The target is an M23 family metallopeptidase from Methanohalophilus portucalensis, possibly a single domain of it. The site is made mostly of loops, with a short helical stretch, and mixes aromatic and aliphatic side chains with charged ones. The binder is a 67-residue minibinder.

Target sequence: MEKRDEKNWPLPVSVHIPDDGDAGCFWEDREDRHHCGIDLYAEKGTPIFAIEEGEVVEIGIMTSPSMIGYWNKTYHLIVRGNSGIYYKYGEMGMTIPEKGSRVKKYDRIGEVGQVLNTEMIDNTSPKYIQALKEKNPAMLHLEIWGKYPVTDHKLYLGGNWFGSKKPPGLLDPLHYLHK

Starting binder: MKTEVEIIISKDYVVIEKVTEKDGRVRLSTSNIYREFLTDEDLKAIVKKIAKRLKGKAKVRIKDISN

Predicted complex (target, then binder):
Amino acid sequence: MEKRDEKNWPLPVSVHIPDDGDAGCFWEDREDRHHCGIDLYAEKGTPIFAIEEGEVVEIGIMTSPSMIGYWNKTYHLIVRGNSGIYYKYGEMGMTIPEKGSRVKKYDRIGEVGQVLNTEMIDNTSPKYIQALKEKNPAMLHLEIWGKYPVTDHKLYLGGNWFGSKKPPGLLDPLHYLHK
Amino acid sequence: MKTEVEIIISKDYVVIEKVTEKDGRVRLSTSNIYREFLTDEDLKAIVKKIAKRLKGKAKVRIKDISN
Repeated sequence: MEKRDEKNWPLPVSVHIPDDGDAGCFWEDREDRHHCGIDLYAEKGTPIFAIEEGEVVEIGIMTSPSMIGYWNKTYHLIVRGNSGIYYKYGEMGMTIPEKGSRVKKYDRIGEVGQVLNTEMIDNTSPKYIQALKEKNPAMLHLEIWGKYPVTDHKLYLGGNWFGSKKPPGLLDPLHYLHK
Repeated sequence: MKTEVEIIISKDYVVIEKVTEKDGRVRLSTSNIYREFLTDEDLKAIVKKIAKRLKGKAKVRIKDISN
């Protein structure tokens, strides 16, 4: 009974969900863009678990060293839950399931990644990147959608929204998480 | 440094790297998309929008390496 925890939570630890106005909060005003999800800060390699049983409908590269040499490869993974809610897990260091497969609630689906590869940051890197070499945060980027995430490529880029109004279907993760 | 944004346009990608420093904390916010998903007009509109919204607030640099 107690092992059948009724939590809706993607990490093995309870981390703080950023408050409104804090870095990584849902719909964070980033001046030129808005944050489409929440950032759950956790160490690189922390396991990520499926919030809801469903089908893996998309896996893709989110960042890679071919984009910027001092970036690690990170992935996103989208699960269409049995409820019809879509869960987009981002900045993952690796993914376990394949597109088209099913996952059960609490299945391990990958692990937390880290965008900056500090070993590739040197004196030729931008100075503001060099400053991050010792302060290199890692997180799970989580988005929740009531439909397949919007693909308007001039407005949605890498978990950020450049339009004025919230895109249709974007949901506040706070209402769907129970830790 | 307060906020710096670099927009890198390559043959394969458009990358937006944003670093904000506030109260001794530094934040990295990244965006990217395959270049083929954007028309030239879309790209110009995105760049113009970012520059306009950040005018007077951040250094914005554009680096076109698409050769």

Every structure and outcome here comes from computational prediction, and none from an assay. Each candidate is built on the current lead and compared with it.

## Candidate 1

L28F, L38K and L54K replace three binder leucines. On the target, Leu28 touches Val115 and Leu116, Leu38 touches His153 and Lys154, and Leu54 touches Glu31 and Asp32. Predicted binding is far weaker. The complex cannot be modelled reliably, so the cause could be extra bulk, the new charges or both.

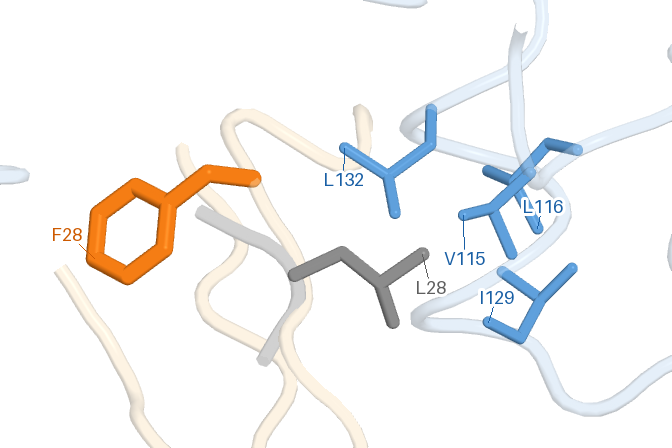
L28F overlaid on the earlier pose near Val115 and Leu116, with the old side chain gray, the new one orange and target residues blue. Throughout, dashed lines are the polar contacts of just the one model drawn; some don't hold up in repeat predictions, and the text doesn't count them.

## Candidate 2

L28R revisits the leucine beside the target's Val115 and Leu116, while F37L alters a contact with target His153. R53L removes an arginine that hydrogen-bonds to the backbone of target Asp32 and Phe162. The result is a large predicted loss, with no dependable binding geometry. Charge against a nonpolar patch is a plausible culprit, though no change is isolated.

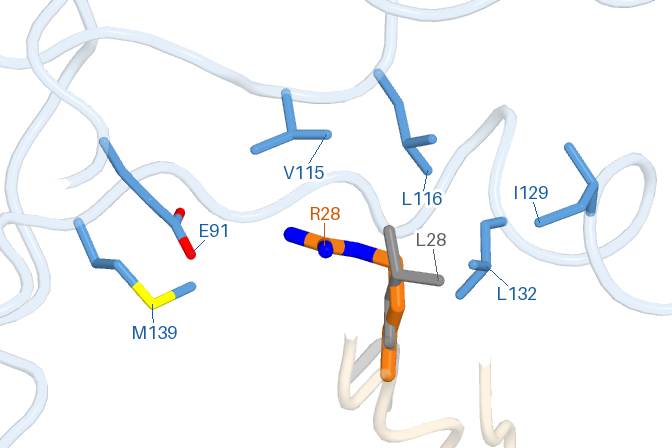
L28R near target Val115, Leu116, Ile129 and Leu132.

## Candidate 3

R53M alone replaces the arginine bonded to the target backbone at Asp32 and Phe162. It is predicted to be tolerated, and the lead stays. Methionine loses the hydrogen bonds but still rests against Asp32, and binder Lys18 gains a salt bridge to target Glu31. Those backbone bonds appear dispensable.

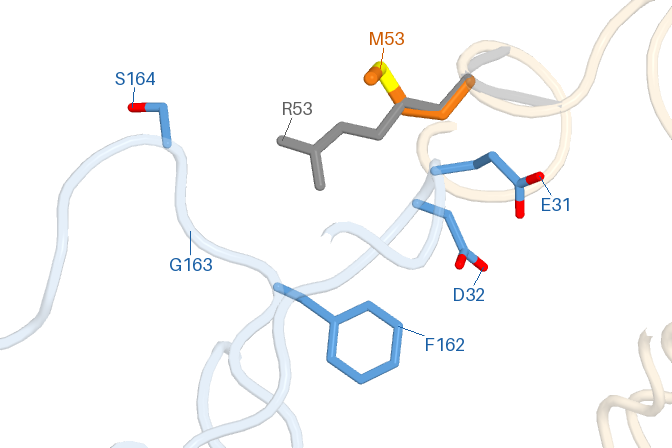
R53M beside target Glu31, Asp32 and Phe162.

## Candidate 4

E6Q, E17K and S29A change three hydrogen-bonding binder residues. Glu6 bonds to target Tyr128, Ser29 to target Arg30, and Glu17 to target Tyr70 and Trp71 while also touching Ile68 and Ile129. The set is computed to be highly unfavorable and yields no trustworthy complex. Charge reversal at 17 is a suspect, since lysine cannot accept hydrogen bonds, but the effects cannot be separated.

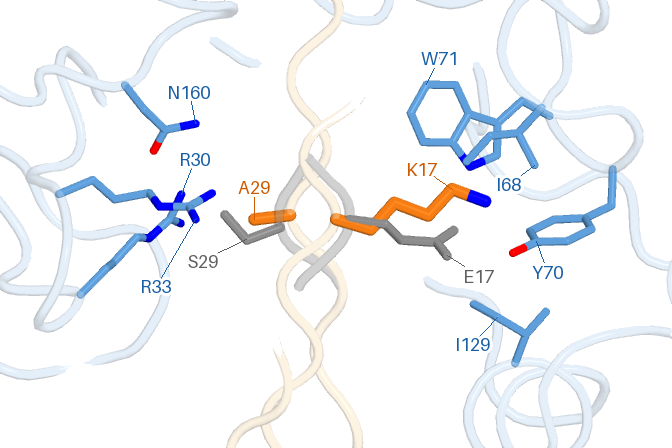
E17K and S29A overlaid on the earlier pose near target Arg30, Tyr70 and Trp71.

## Candidate 5

T30S takes a methyl group from a binder loop residue lying against target Trp71, with its backbone bonded to target Asn160. Predicted binding is essentially unchanged. Serine keeps the Trp71 contact, though not the backbone bond, so the methyl seems to contribute little.

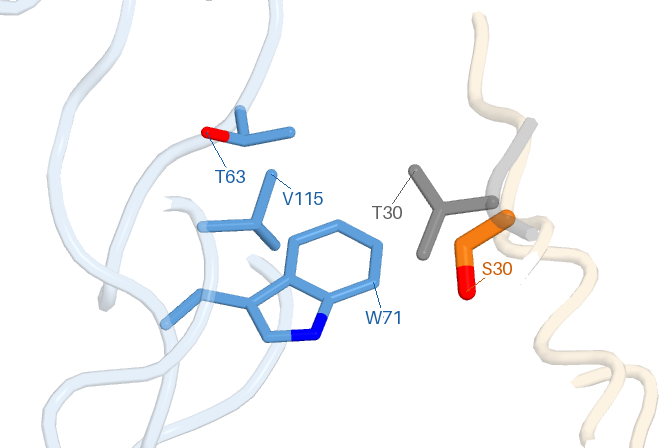
T30S with target Thr63, Trp71 and Val115.

## Candidate 6

S31A removes a binder hydroxyl. Ser31 touches target Leu157 and hydrogen-bonds to its backbone and to target Asn160. The change is predicted to improve binding, and this becomes the current lead.

Alanine keeps the Leu157 contact without the hydrogen bonds. Salt bridges appear from binder Lys18 to target Glu31 and from binder Asp42 to target Lys154. Burying a hydroxyl means stripping away its water, and the serine's bonds may not have repaid that cost.

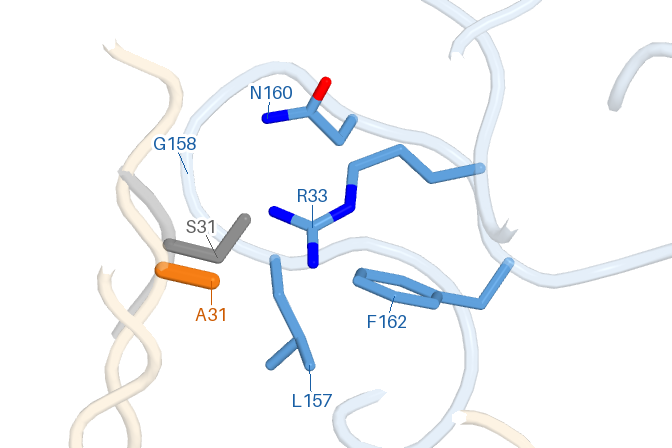
S31A near target Leu157, Asn160 and Phe162.

## Candidate 7

A31Y puts a phenol ring where the new alanine meets target Leu157. Predicted binding is much weaker, and the binder has no reliable placement. The space probably suits only a small side chain, so alanine stays.

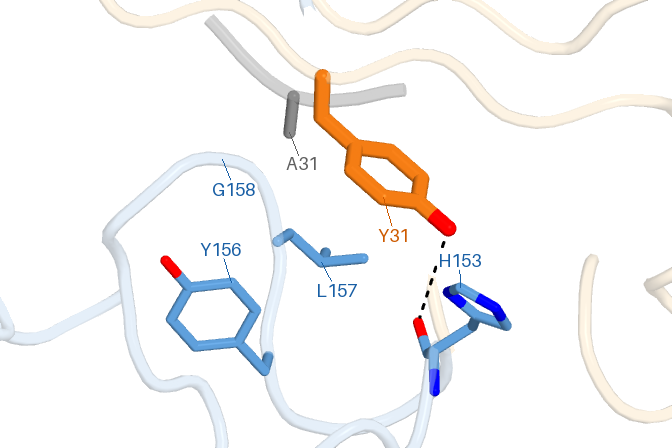
A31Y beside target His153, Tyr156 and Leu157.

## Candidate 8

L28Q gives a polar end to the binder side chain facing target Val115 and Leu116. This is computed to be unfavorable. Glutamine touches Leu116 and target Leu132 but leaves Val115, and binder Val15 and Glu17 also lose contacts. An amide likely fits this greasy patch poorly, consistent with the losses in candidates carrying other residues here.

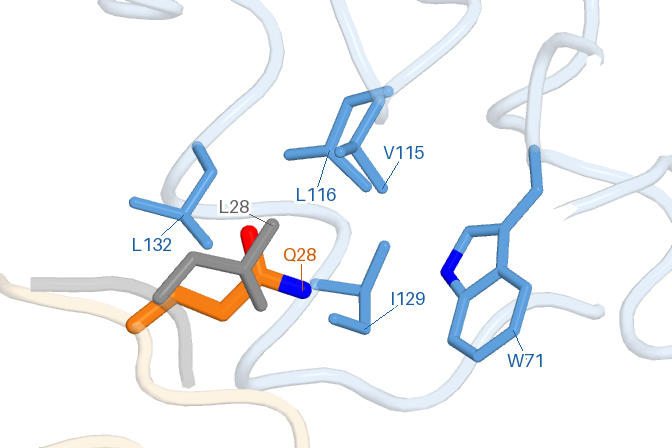
L28Q among target Val115, Leu116 and Leu132.

## Candidate 9

E17L replaces the binder glutamate that hydrogen-bonds to target Tyr70 and Trp71. The predicted effect is neutral, and the lead is retained. Leucine only grazes those rings, while binder Leu28 picks up target Leu132. Losing the bonds may be offset by no longer having to desolvate a charge.

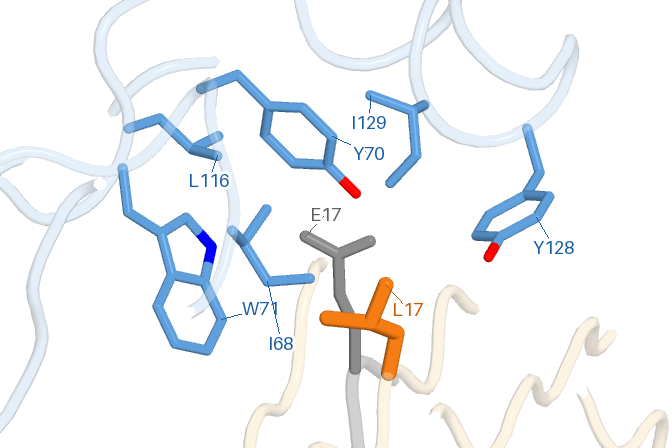
E17L near target Ile68, Tyr70, Trp71 and Tyr128.

## Candidate 10

E17L returns at the Tyr70 and Trp71 contact, joined by G24D and T30V. Binder Gly24 brushes target Lys135, and Thr30 lies against target Trp71. Together they give a predicted loss.

Leu17 again makes only light contact, Asp24 finds no lasting partner, and Val30 stays on Trp71. Since E17L alone is neutral, the other changes or the combination are implicated. Replacing glycine might strain its loop, but the contacts do not settle this.

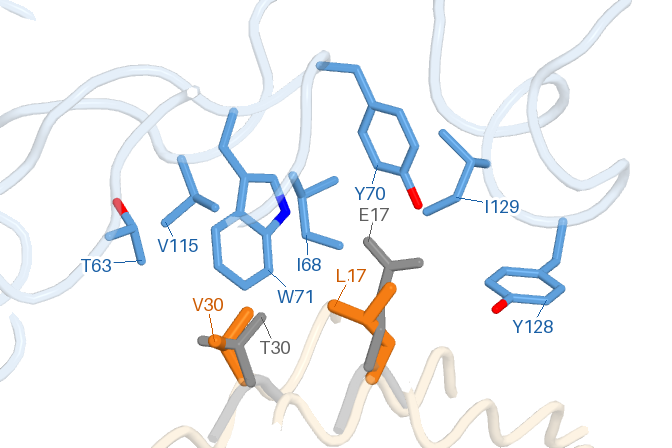
E17L and T30V with target Thr63, Tyr70, Trp71 and Tyr128.

## Candidate 11

S29D adds negative charge where the lead's serine hydrogen-bonds to target Arg30, Arg33 and Asn160. Predicted binding stays about level, so the change is not kept. Aspartate forms a salt bridge with Arg30, which may merely compensate for the serine's lost bonds.

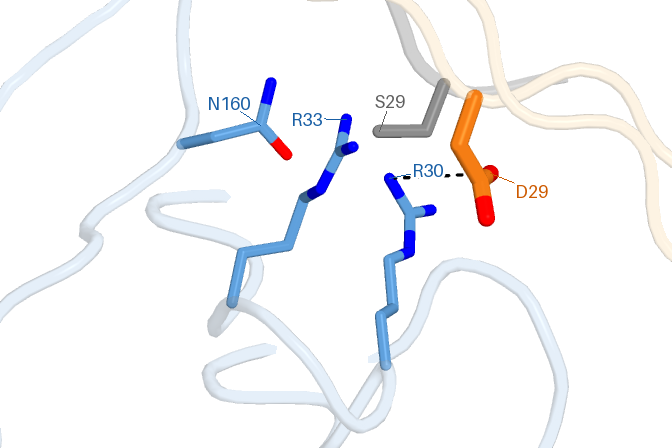
S29D facing target Arg30, Arg33 and Asn160.

## Candidate 12

V15W enlarges a binder strand residue nestled against target Met67, Ile68 and Trp71. It is predicted to be severely damaging, leaving no credible model of the complex. Valine probably fills the available room, so an indole would push the surfaces apart.

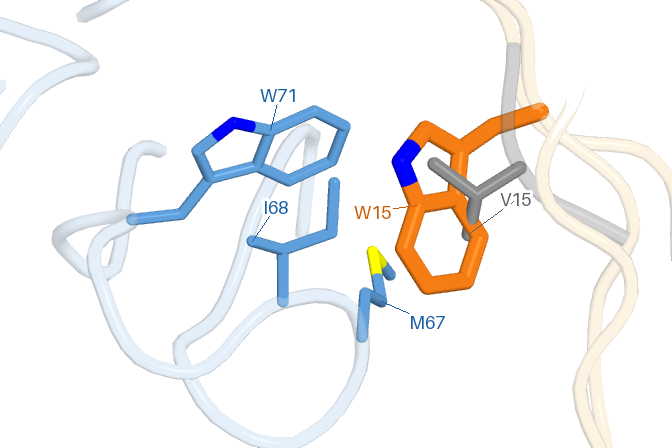
V15W overlaid on the earlier pose against target Met67, Ile68 and Trp71.

## Candidate 13

E6Q, this time alone, neutralizes the binder glutamate bonded to target Tyr128. Predicted binding is stronger, making this the current lead.

Gln6 bonds to target Tyr70 instead, and binder Glu17 takes up a bond to Tyr128. Binder Lys22 also gains a salt bridge to target Glu28. The benefit may come from this rearrangement, and it suggests E6Q alone does not explain candidate 4.

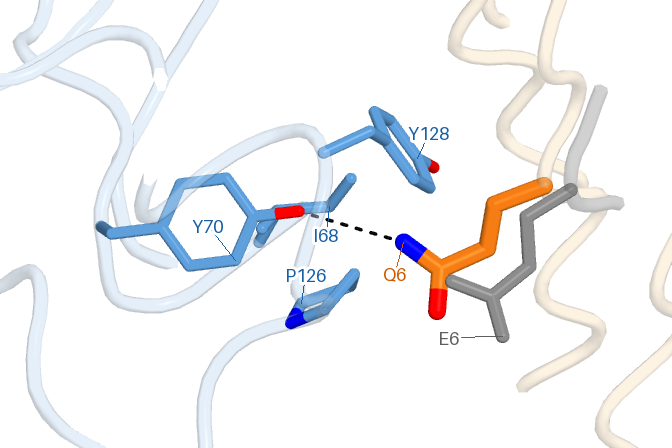
E6Q near target Tyr70 and Tyr128.

## Candidate 14

Q6E reverses that change, giving up the glutamine bonded to target Tyr70. S29G removes the serine bonded to target Arg30, Arg33 and Asn160, and Y34E replaces a binder tyrosine with no persistent target contact. The combination is predicted to be advantageous and takes over as the current lead.

Glu6 bonds to target Tyr128 again, Gly29 just skims target Arg33 and Trp71, and Glu34 stays clear of the interface. Because glutamine was favored over glutamate on its own, the gain more likely involves positions 29 or 34, or their interplay with 6. The contacts offer no clear explanation.

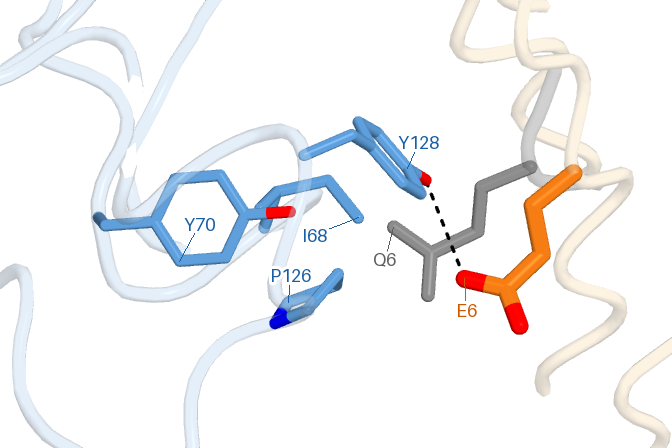
Q6E with target Tyr70 and Tyr128.

## Candidate 15

K57Y replaces a binder loop lysine resting against target Glu31. A large predicted loss follows, and no convincing complex emerges. A flexible cation may suit this acidic edge better than a rigid ring, although an effect on the binder's fold is also possible.

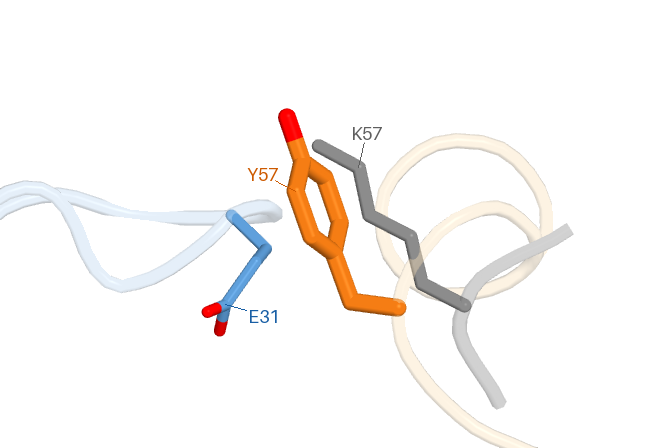
K57Y overlaid on the earlier pose beside target Glu31.

## Candidate 16

M1H, R53G and L54K all lie near the target's acidic loop. Binder Met1 grazes target Glu31, Arg53 bonds to the target backbone at Asp32 and Phe162, and Leu54 touches Glu31 and Asp32. The set is predicted to impair binding severely, and the binder's position becomes uncertain.

Glycine may destabilize the binder helix in a way methionine did not. L54K also appears in candidate 1, which makes it suspect, but it is never tested alone.

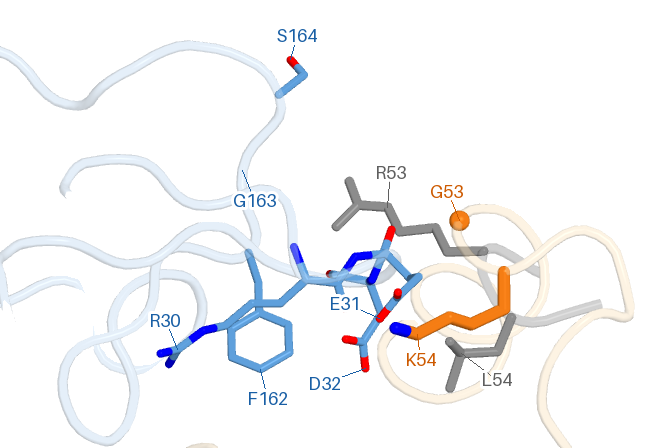
R53G and L54K overlaid on the earlier pose near target Glu31, Asp32 and Phe162.

## Candidate 17

I33A shortens the binder side chain that sits against target His153 and Leu157. This is computed to be very unfavorable, with no well-defined bound arrangement. Alanine probably leaves a gap at the interface and may also weaken the binder's strand.

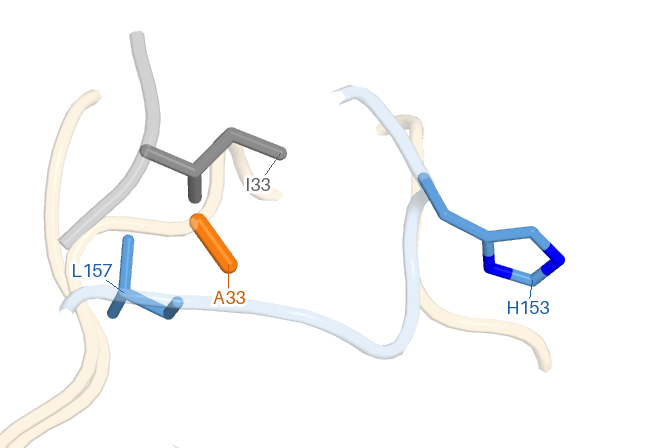
I33A beside target His153 and Leu157.

## The resulting design

Candidate 14 is the best overall, with far stronger predicted binding than the start and a confidently modelled interface. It carries S29G, S31A and Y34E, with position 6 back at glutamate.

Final binder: MKTEVEIIISKDYVVIEKVTEKDGRVRLGTANIEREFLTDEDLKAIVKKIAKRLKGKAKVRIKDISN

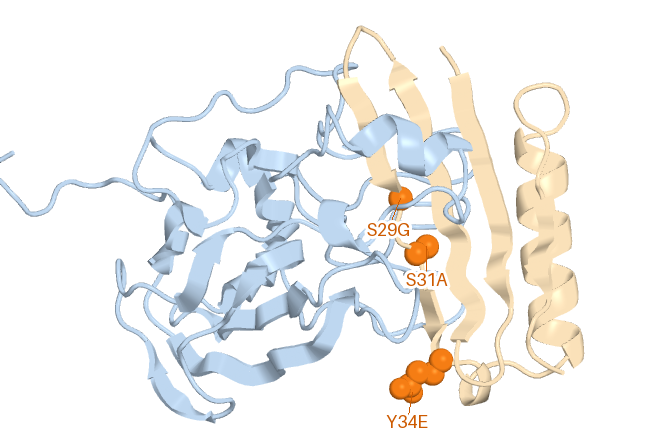
The final complex, with the target pale blue, the binder pale orange and side chains that differ from the start as orange spheres.

The predictions favor nonpolar side chains of well-matched size. Binder Val15 meets target Met67, Ile68 and Trp71, Leu28 covers target Val115 and Leu116, and Ile33 and a small Ala31 lie against target Leu157. At the acidic edge, they favor keeping binder Lys57 beside target Glu31 and, less certainly, Leu54.

The polar positions are more forgiving. Binder Glu6 and Glu17 bond to the target's aromatic cluster of Tyr70, Trp71 and Tyr128, yet glutamine at 6 and leucine at 17 also serve. Binder position 29 accommodates serine, aspartate or, in combination, glycine, while 30 accepts serine and 53 methionine.

The predictions argue against large aromatics at binder positions 15, 31 and 57, a polar residue at 28, and trimming 33 to alanine. Lysine at 17 or 54 and glycine at 53 deserve caution, though they are seen only alongside other changes.